Engineer: Our target is the phosphatase NudJ from Gammaproteobacteria. The site is a patch made mostly of strands and loops, and the binder is a helical minibinder of 68 residues.

Target: MRFLPHVTVATIVEDAGRFLMVEEYRDNRIVLNQPAGHLEADESLIEAARREVLEETAWHVEITGLVGLYLFKADNGTTYQRTCFHARALSIQDGRKLDDGILRALWMTPQEIEQRHADLRSPLVLGCIQDYLNKPLYSLDLIR

Starting binder: SDKEALFAAADRLIELLRSGDIPPEQAKAVFQKIIRNYGNAPDVSPEDLQALFERFQKALDEALERAR

Backbone model:
């Protein structure tokens, strides 16, 4: 049997120092994360990122750059490969029903996120934000 | 424990419902998911579930009244 990690995308959406976050019931807990999810069949990584932001937050976004590529082993032994993008918020689809298990989407400052550190889905939630703030974005030309 | 996890998740949901930070229909969907996860857990009694249903229903009624 080949080793098959979970391929996921995540998107940092930042506006005026605030980050778009999702509060979700997952793994029997209420957690905070970036809008994120699995790559699905027959879509690109960029398409998956745009789709997940819309489904989980009701925001239409423009994917603008790559924050980083991460490998993470969760406590249950599952390995995730996370591709984290940056996006610019375009418009919100008011009244859109969010994905199953999503409580809400909200805009949070880094300080507000830190105050809820115990609720973060994984160390990558803050790690991706720190990389975004401290490093240049990589070109989407890397993504084929 | 399963009971502690159940009440923690439900309490957060109720808090958001009471503060107006989640729409009532979304809150109902999430509550059903929480209850489905714990419906057969050995340390969760029928009385525990009934108490949670009553607390959730009260919060939901209050939220719906505010939305009028």
């Amino acid at each position: 049997m080949r080793f098959l990690p979970h391929v996921t995308v995540a998107t940092i959406v930042e506006d005026a120092g605030r980050f778009l976050m999702v509060e979700e019931y997952r793994d029997n807990r209420i957690v905070l994360n970036q809008p994120a999810g699995h790559l699905e069949a027959d879509e690109s990584l960029i398409e998956a990122a745009r789709r997940e932001v819309l489904e989980e937050t009701a925001w239409h976004v423009e994917i603008t750059g790559l924050v980083g590529l991460y490998l993470f082993k969760a406590d249950n032994g599952t390995t995730y490969q996370r591709t984290c993008f940056h996006a610019r918020a375009l418009s919100i689809q008011d009244g859109r029903k969010l994905d199953d298990g999503i409580l809400r989407a909200l805009w949070m400052t880094p300080q507000e996120i830190e105050q809820r550190h115990a609720d973060l889905r994984s160390p990558l939630v803050l790690g991706c934000i720190q990389d975004y703030l401290n490093k240049p974005l990589y070109s989407l030309d890397l993504i084929r | 424990s399963d009971k502690e996890a159940l009440f923690a998740a439900a309490d957060r949901l109720i808090e958001l419902l009471r503060s107006g930070d989640i729409p009532p229909e979304q809150a109902k969907a999430v509550f059903q998911k929480i209850i489905r996860n714990y419906g057969n857990a050995p340390d969760v009694s029928p009385e525990d579930l009934q108490a949670l249903f009553e607390r959730f229903q009260k919060a939901l009624d209050e939220a719906l009244e505010r939305a009028r």

Analyst: All structures and binding changes here are computed predictions, not measurements. Target Tyr25, Ile30 and Leu103 offer hydrophobic surface, bordered by Glu23, Arg104, Arg116 and the loops around Asn28 and Asp100.

Engineer: Each step makes substitutions in the current lead, initially the starting binder. Is p.Leu13Trp with p.Ile34Met better, worse or a tie?

Analyst: Far worse, by prediction. Binder Leu13 in helix 1 rests on target Leu103, and binder Ile34 in helix 2 on target Tyr25. The variant has no reliable placement. Tryptophan may be too bulky, but its effect can't be separated from methionine's.

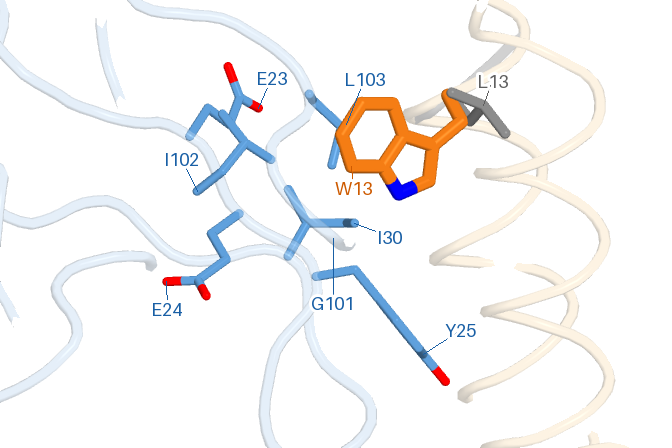
p.Leu13Trp overlaid on the earlier pose, with the old side chain gray, the new one orange and target residues, including Tyr25, Ile30 and Leu103, blue. Throughout, dashed lines are the polar contacts of just the one model drawn; some don't hold up in repeat predictions, and the text doesn't count them.

Engineer: Is p.Ala9Asp with p.Leu16Ala favourable for binding?

Analyst: It is predicted to be strongly unfavourable. In helix 1, binder Ala9 touches target Tyr25 and Ile30, while binder Leu16 covers target Leu103 and Arg104. No trustworthy complex emerges, perhaps because the pair buries a charge and removes hydrophobic surface.

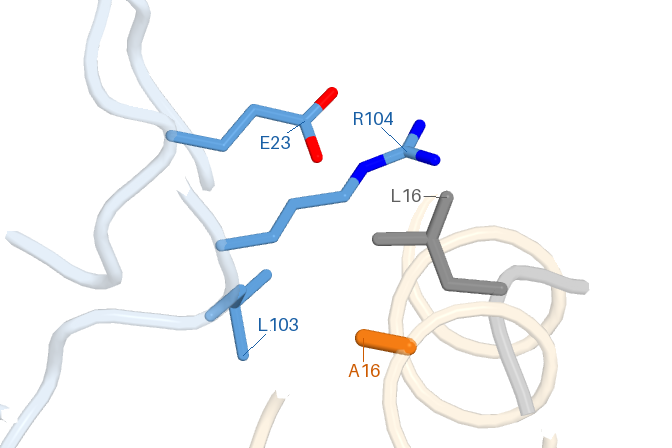
p.Leu16Ala beside target Glu23, Leu103 and Arg104.

Engineer: Do p.Arg12Glu, p.Leu16Asp and p.Ile34Val together favour complex formation?

Analyst: They heavily disfavour it in the prediction, leaving the pose uncertain. Binder Arg12 in helix 1 forms a salt bridge with target Glu23, which glutamate would probably repel. The other substitutions shrink hydrophobic contact residues, one also gaining a charge, so all could contribute.

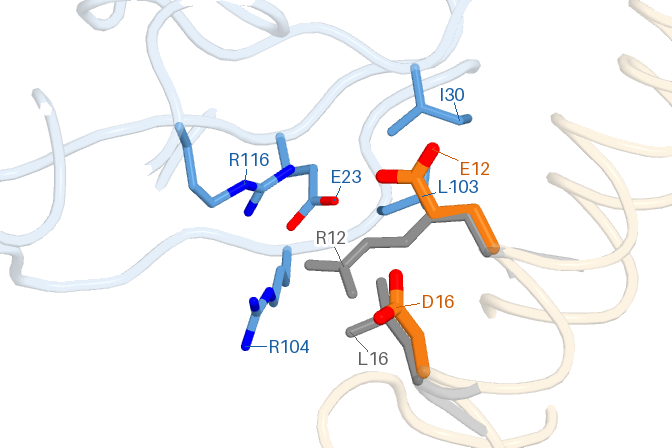
p.Arg12Glu and p.Leu16Asp overlaid on the earlier pose near target Glu23, Leu103 and Arg104.

Engineer: Does binding improve with p.Leu13Arg, p.Leu16Pro and p.Ile22Val?

Analyst: No, predicted binding declines sharply, with no dependable pose. All three original residues, including Ile22 in the binder's loop, gather around target Leu103. Arginine brings charge into that cluster, proline may distort helix 1, and valine has less reach.

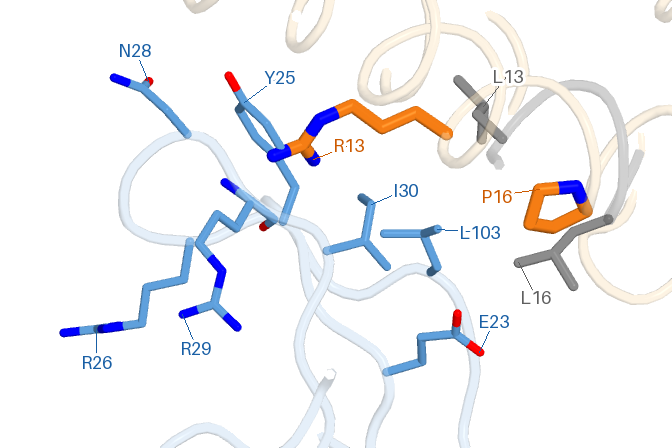
p.Leu16Pro and p.Leu13Arg overlaid on the earlier pose near target Tyr25, Ile30 and Leu103.

Engineer: Would adopting p.Ala9Gln with p.Arg12Tyr improve our hit?

Analyst: Yes, it is a predicted improvement and becomes the current lead. Binder Gln9 adds hydrogen bonds to target Tyr25 and the Asn28 backbone. Binder Tyr12 trades the salt bridge for hydrogen bonds to target Glu23 and Arg104, and lies against target Ile30 and Leu103. Removing a positive charge near target Arg104 and Arg116 may also help, though neither substitution earns the credit alone.

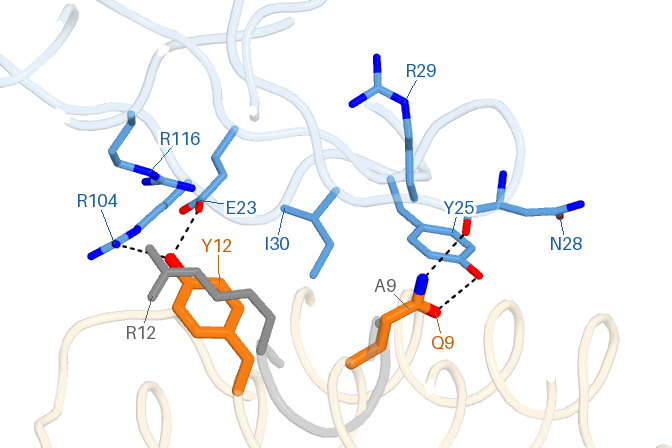
p.Arg12Tyr and p.Ala9Gln among target Glu23, Tyr25, Asn28, Ile30 and Arg104.

Engineer: How would you tag p.Gln26Asn: better, worse or tie?

Analyst: A predicted tie, so Gln26 stays. This helix 2 residue hydrogen-bonds to the target backbone at Asp99 and Ile102. Asparagine keeps those bonds while losing contact with target Leu98, suggesting that the amide matters more than the length.

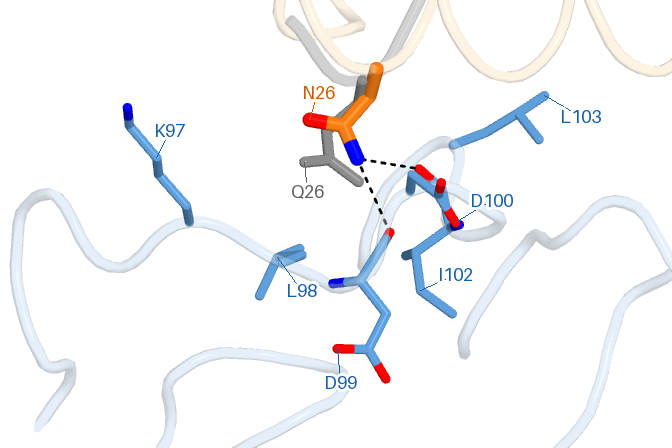
p.Gln26Asn beside target Leu98, Asp99 and Ile102.

Engineer: Is p.Ile22Leu favourable or unfavourable?

Analyst: Strongly unfavourable for modelled binding. Both isomers touch target Leu103. Binder Gln26 loses its packing against target Leu98, while binder Asp21 gains a salt bridge to target Arg104. These contacts don't explain so large a drop.

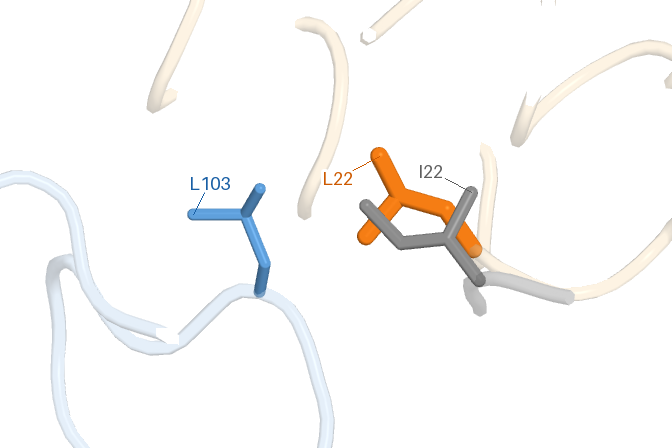
p.Ile22Leu beside target Leu103.

Engineer: Is complex formation favoured or disfavoured by p.Asn37Leu?

Analyst: Greatly disfavoured, as computed. Binder Asn37 in helix 2 hydrogen-bonds to target Tyr25 and Asn28. Leucine's side chain cannot, and meets target Asp100 instead. Binder Val30 and Lys33 also leave target Tyr25, so losing this polar anchor seems to shift the binder.

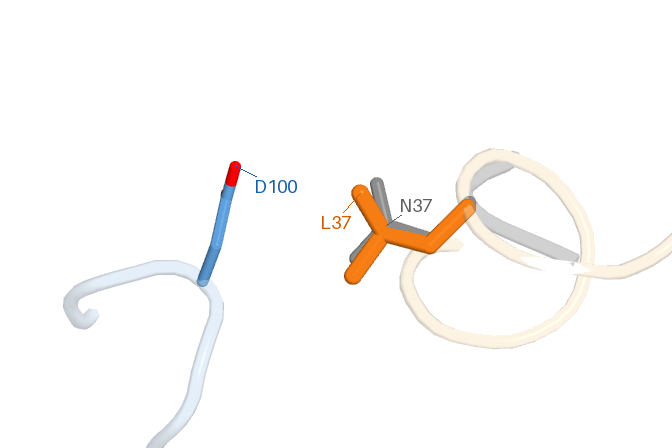
p.Asn37Leu near target Asp100, with the old binder overlaid on the new pose.

Engineer: Compared with the current lead, does p.Asn37Asp improve binding?

Analyst: Yes, predicted binding improves, and Asp37 is carried forward. It keeps the hydrogen bond to target Tyr25 and now packs against that residue too, while touching target Asn28 without a hydrogen bond. Binder Gln9 moves its hydrogen bonding to the target's Ile30 backbone. A short, charged acceptor may suit the tyrosine hydroxyl especially well.

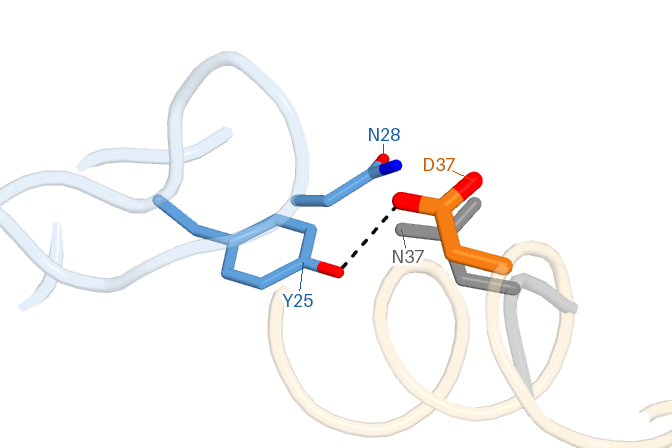
p.Asn37Asp beside target Tyr25 and Asn28.

Engineer: Would switching to p.Tyr12Lys be an improvement?

Analyst: No, a predicted setback. Lysine still touches target Ile30 and forms a salt bridge with target Asp119. However, it gives up tyrosine's hydrogen bonds to target Glu23, Arg104 and Arg116, and its contact with target Leu103. The new charge pair apparently doesn't repay those losses.

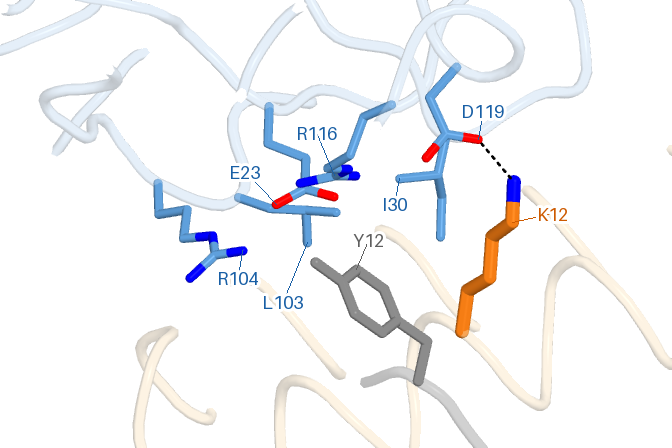
p.Tyr12Lys among target Glu23, Arg104, Arg116 and Asp119.

Engineer: Better, worse or tie for p.Pro23Ser, p.Ala29Val and p.Lys33Met together?

Analyst: Better in the prediction, and all three join the current lead. In helix 2, binder Val29 rests against target Asp100, which alanine only grazed. Binder Met33 keeps lysine's contacts with target Tyr25, Asp100 and Gly101, without the charge. In the binder's loop, Pro23 skims target Leu103, whereas Ser23 makes no lasting contact. Added nonpolar packing is a plausible cause, but no substitution is isolated.

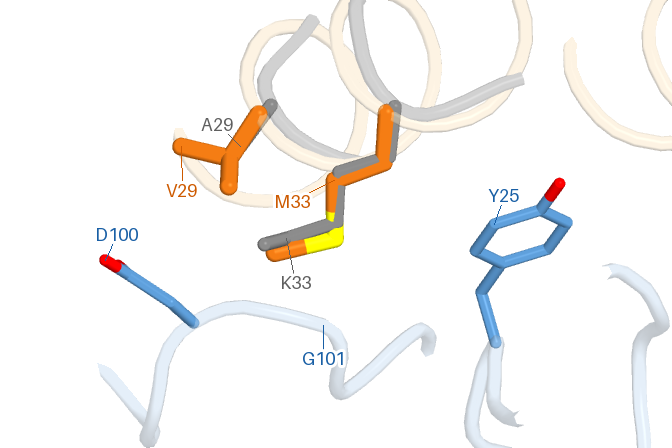
p.Lys33Met and p.Ala29Val beside target Tyr25, Asp100 and Gly101.

Engineer: Is p.Gln26Arg with p.Arg36Pro favourable?

Analyst: It is very unfavourable for predicted binding. Binder Arg26 keeps glutamine's backbone hydrogen bonds and also reaches target Asp100, but binder Val30 loses target Tyr25 and Gly101. Binder Arg36 only brushes target Tyr25, and proline has no stable contact. Proline may disrupt helix 2, although arginine's bulk could also be responsible.

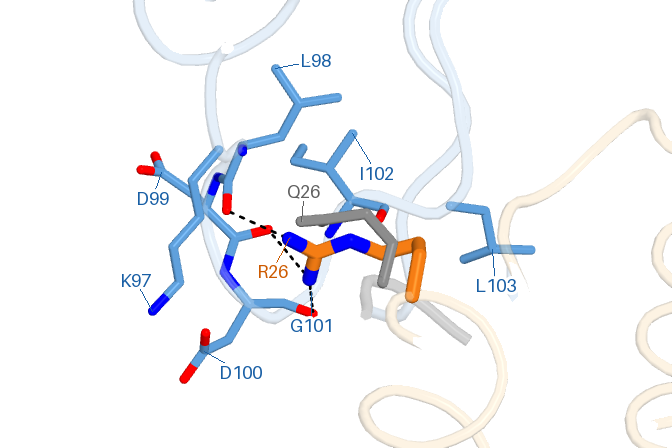
p.Gln26Arg beside target Leu98, Asp99, Asp100 and Ile102.

Engineer: Does p.Leu13Glu favour complex formation?

Analyst: It strongly disfavours the modelled complex, and the binder can't be placed with confidence. This step isolates position 13, where a carboxylate probably makes a poor replacement for leucine against hydrophobic target Leu103.

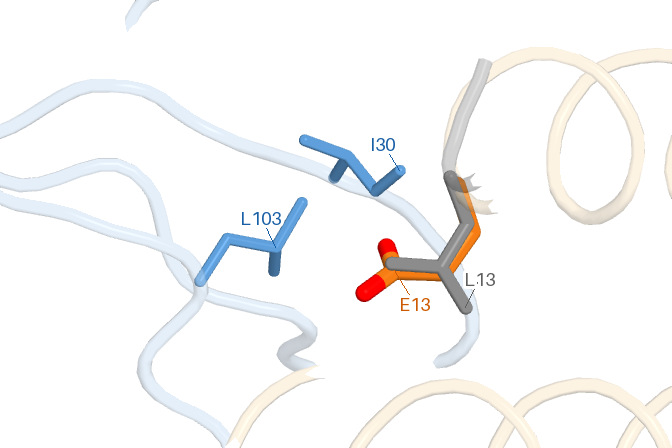
p.Leu13Glu overlaid on the earlier pose near target Ile30 and Leu103.

Engineer: Does the p.Val29Thr version bind better?

Analyst: No, predicted binding is on a par, so Val29 stays. Both side chains touch target Asp100 and have a similar branched shape, which may count for more than polarity here.

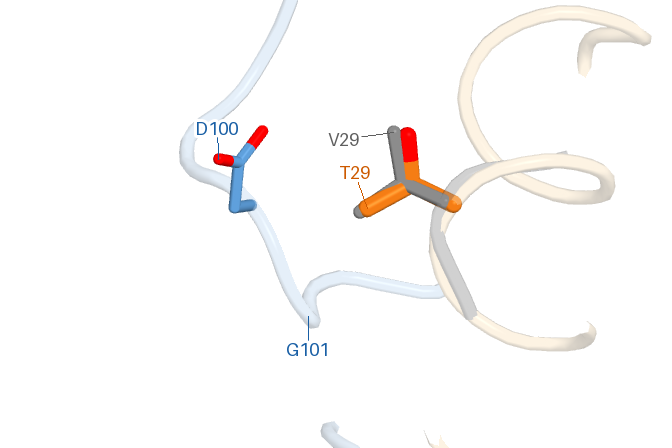
p.Val29Thr beside target Asp100 and Gly101.

Engineer: Would taking p.Tyr12Arg with p.Ile22Phe improve our hit?

Analyst: No, a large predicted setback. Binder Arg12 forms salt bridges with target Glu23 and Asp119, but loses target Leu103 and sits near positively charged target Arg116. Binder Phe22 still touches target Leu103. Repulsion, the loss of tyrosine's ring or the bulkier loop residue could each be costly.

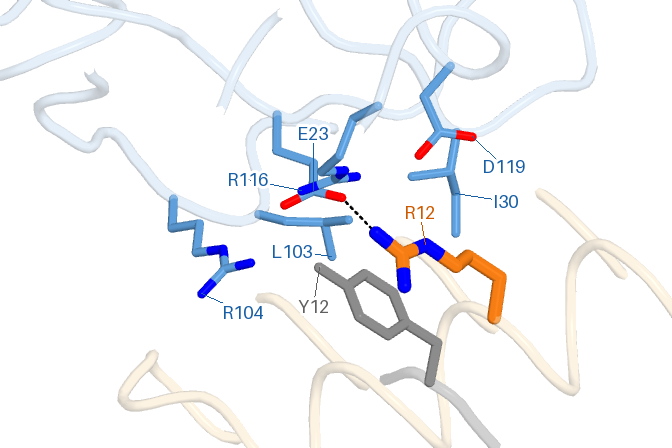
p.Tyr12Arg among target Glu23, Leu103, Arg116 and Asp119.

Engineer: Which tag fits p.Leu13Trp with p.Tyr38Asn?

Analyst: Far worse, as computed, with no convincing pose. Binder Tyr38 in helix 2 lies against target Asn28 and hydrogen-bonds to its backbone, which asparagine may be too short to do. Tryptophan could again crowd target Leu103, so the cause is unresolved.

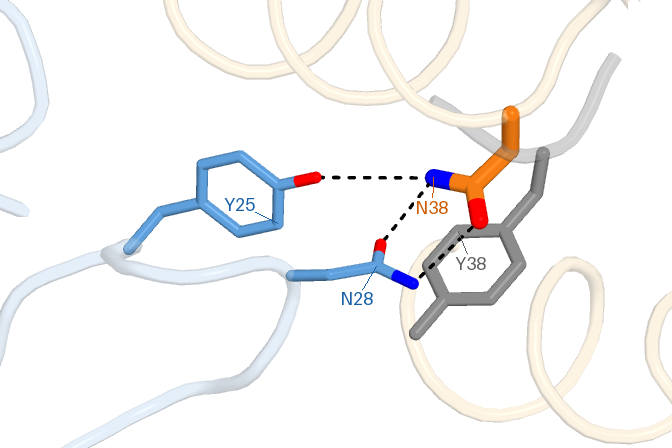
p.Tyr38Asn near target Tyr25 and Asn28.

Engineer: Is p.Tyr12Arg with p.Asp37His favourable or unfavourable?

Analyst: It is expected to be highly unfavourable. Binder Arg12 pairs with target Glu23 but approaches the like charges of target Arg104 and Arg116. Binder His37 hydrogen-bonds to target Asn28 and loses target Tyr25. Either substitution could account for the decline.

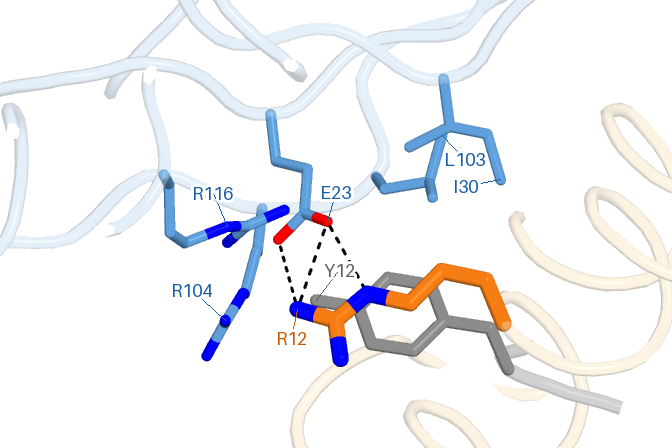
p.Tyr12Arg among target Glu23, Ile30, Arg104 and Arg116.

Engineer: Which design comes out best overall?

Analyst: The one carrying p.Ala9Gln, p.Arg12Tyr, p.Pro23Ser, p.Ala29Val, p.Lys33Met and p.Asn37Asp. Its predicted binding is far better than the starting binder's, and its interface is modelled with confidence.

Final binder: SDKEALFAQADYLIELLRSGDISPEQAKVVFQMIIRDYGNAPDVSPEDLQALFERFQKALDEALERAR

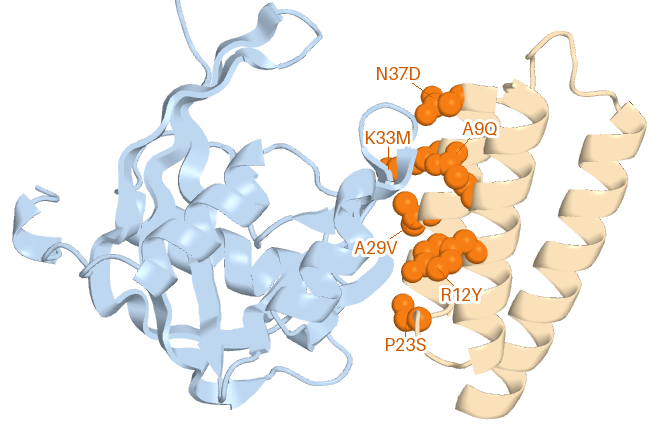
The whole final complex, with the target pale blue, the binder pale orange and side chains that differ from the start as orange spheres.

Engineer: What does this target want from a binder?

Analyst: The predictions favour an aliphatic cluster around target Leu103, made of binder Leu13, Ile22 and Val30, with binder Leu16 against target Arg104. Binder Met33 and Ile34 cover target Tyr25, though their individual worth is untested.

For the polar contacts, they favour neutral tyrosine at binder position 12, bridging target Glu23 and Arg104, and a short acceptor at 37, preferably aspartate, for target Tyr25. Either amide at binder position 26 serves the target backbone at Asp99 and Ile102, and valine or threonine suits binder position 29. Binder Gln9 and Tyr38 add hydrogen bonds to the target backbone.

They argue against positive charge at binder position 12, glutamate at 13, leucine at 37 and even the conservative change to leucine at 22. Tryptophan or arginine at 13, replacements for Leu16 and prolines within the helices also look risky, though that evidence comes only from combined substitutions.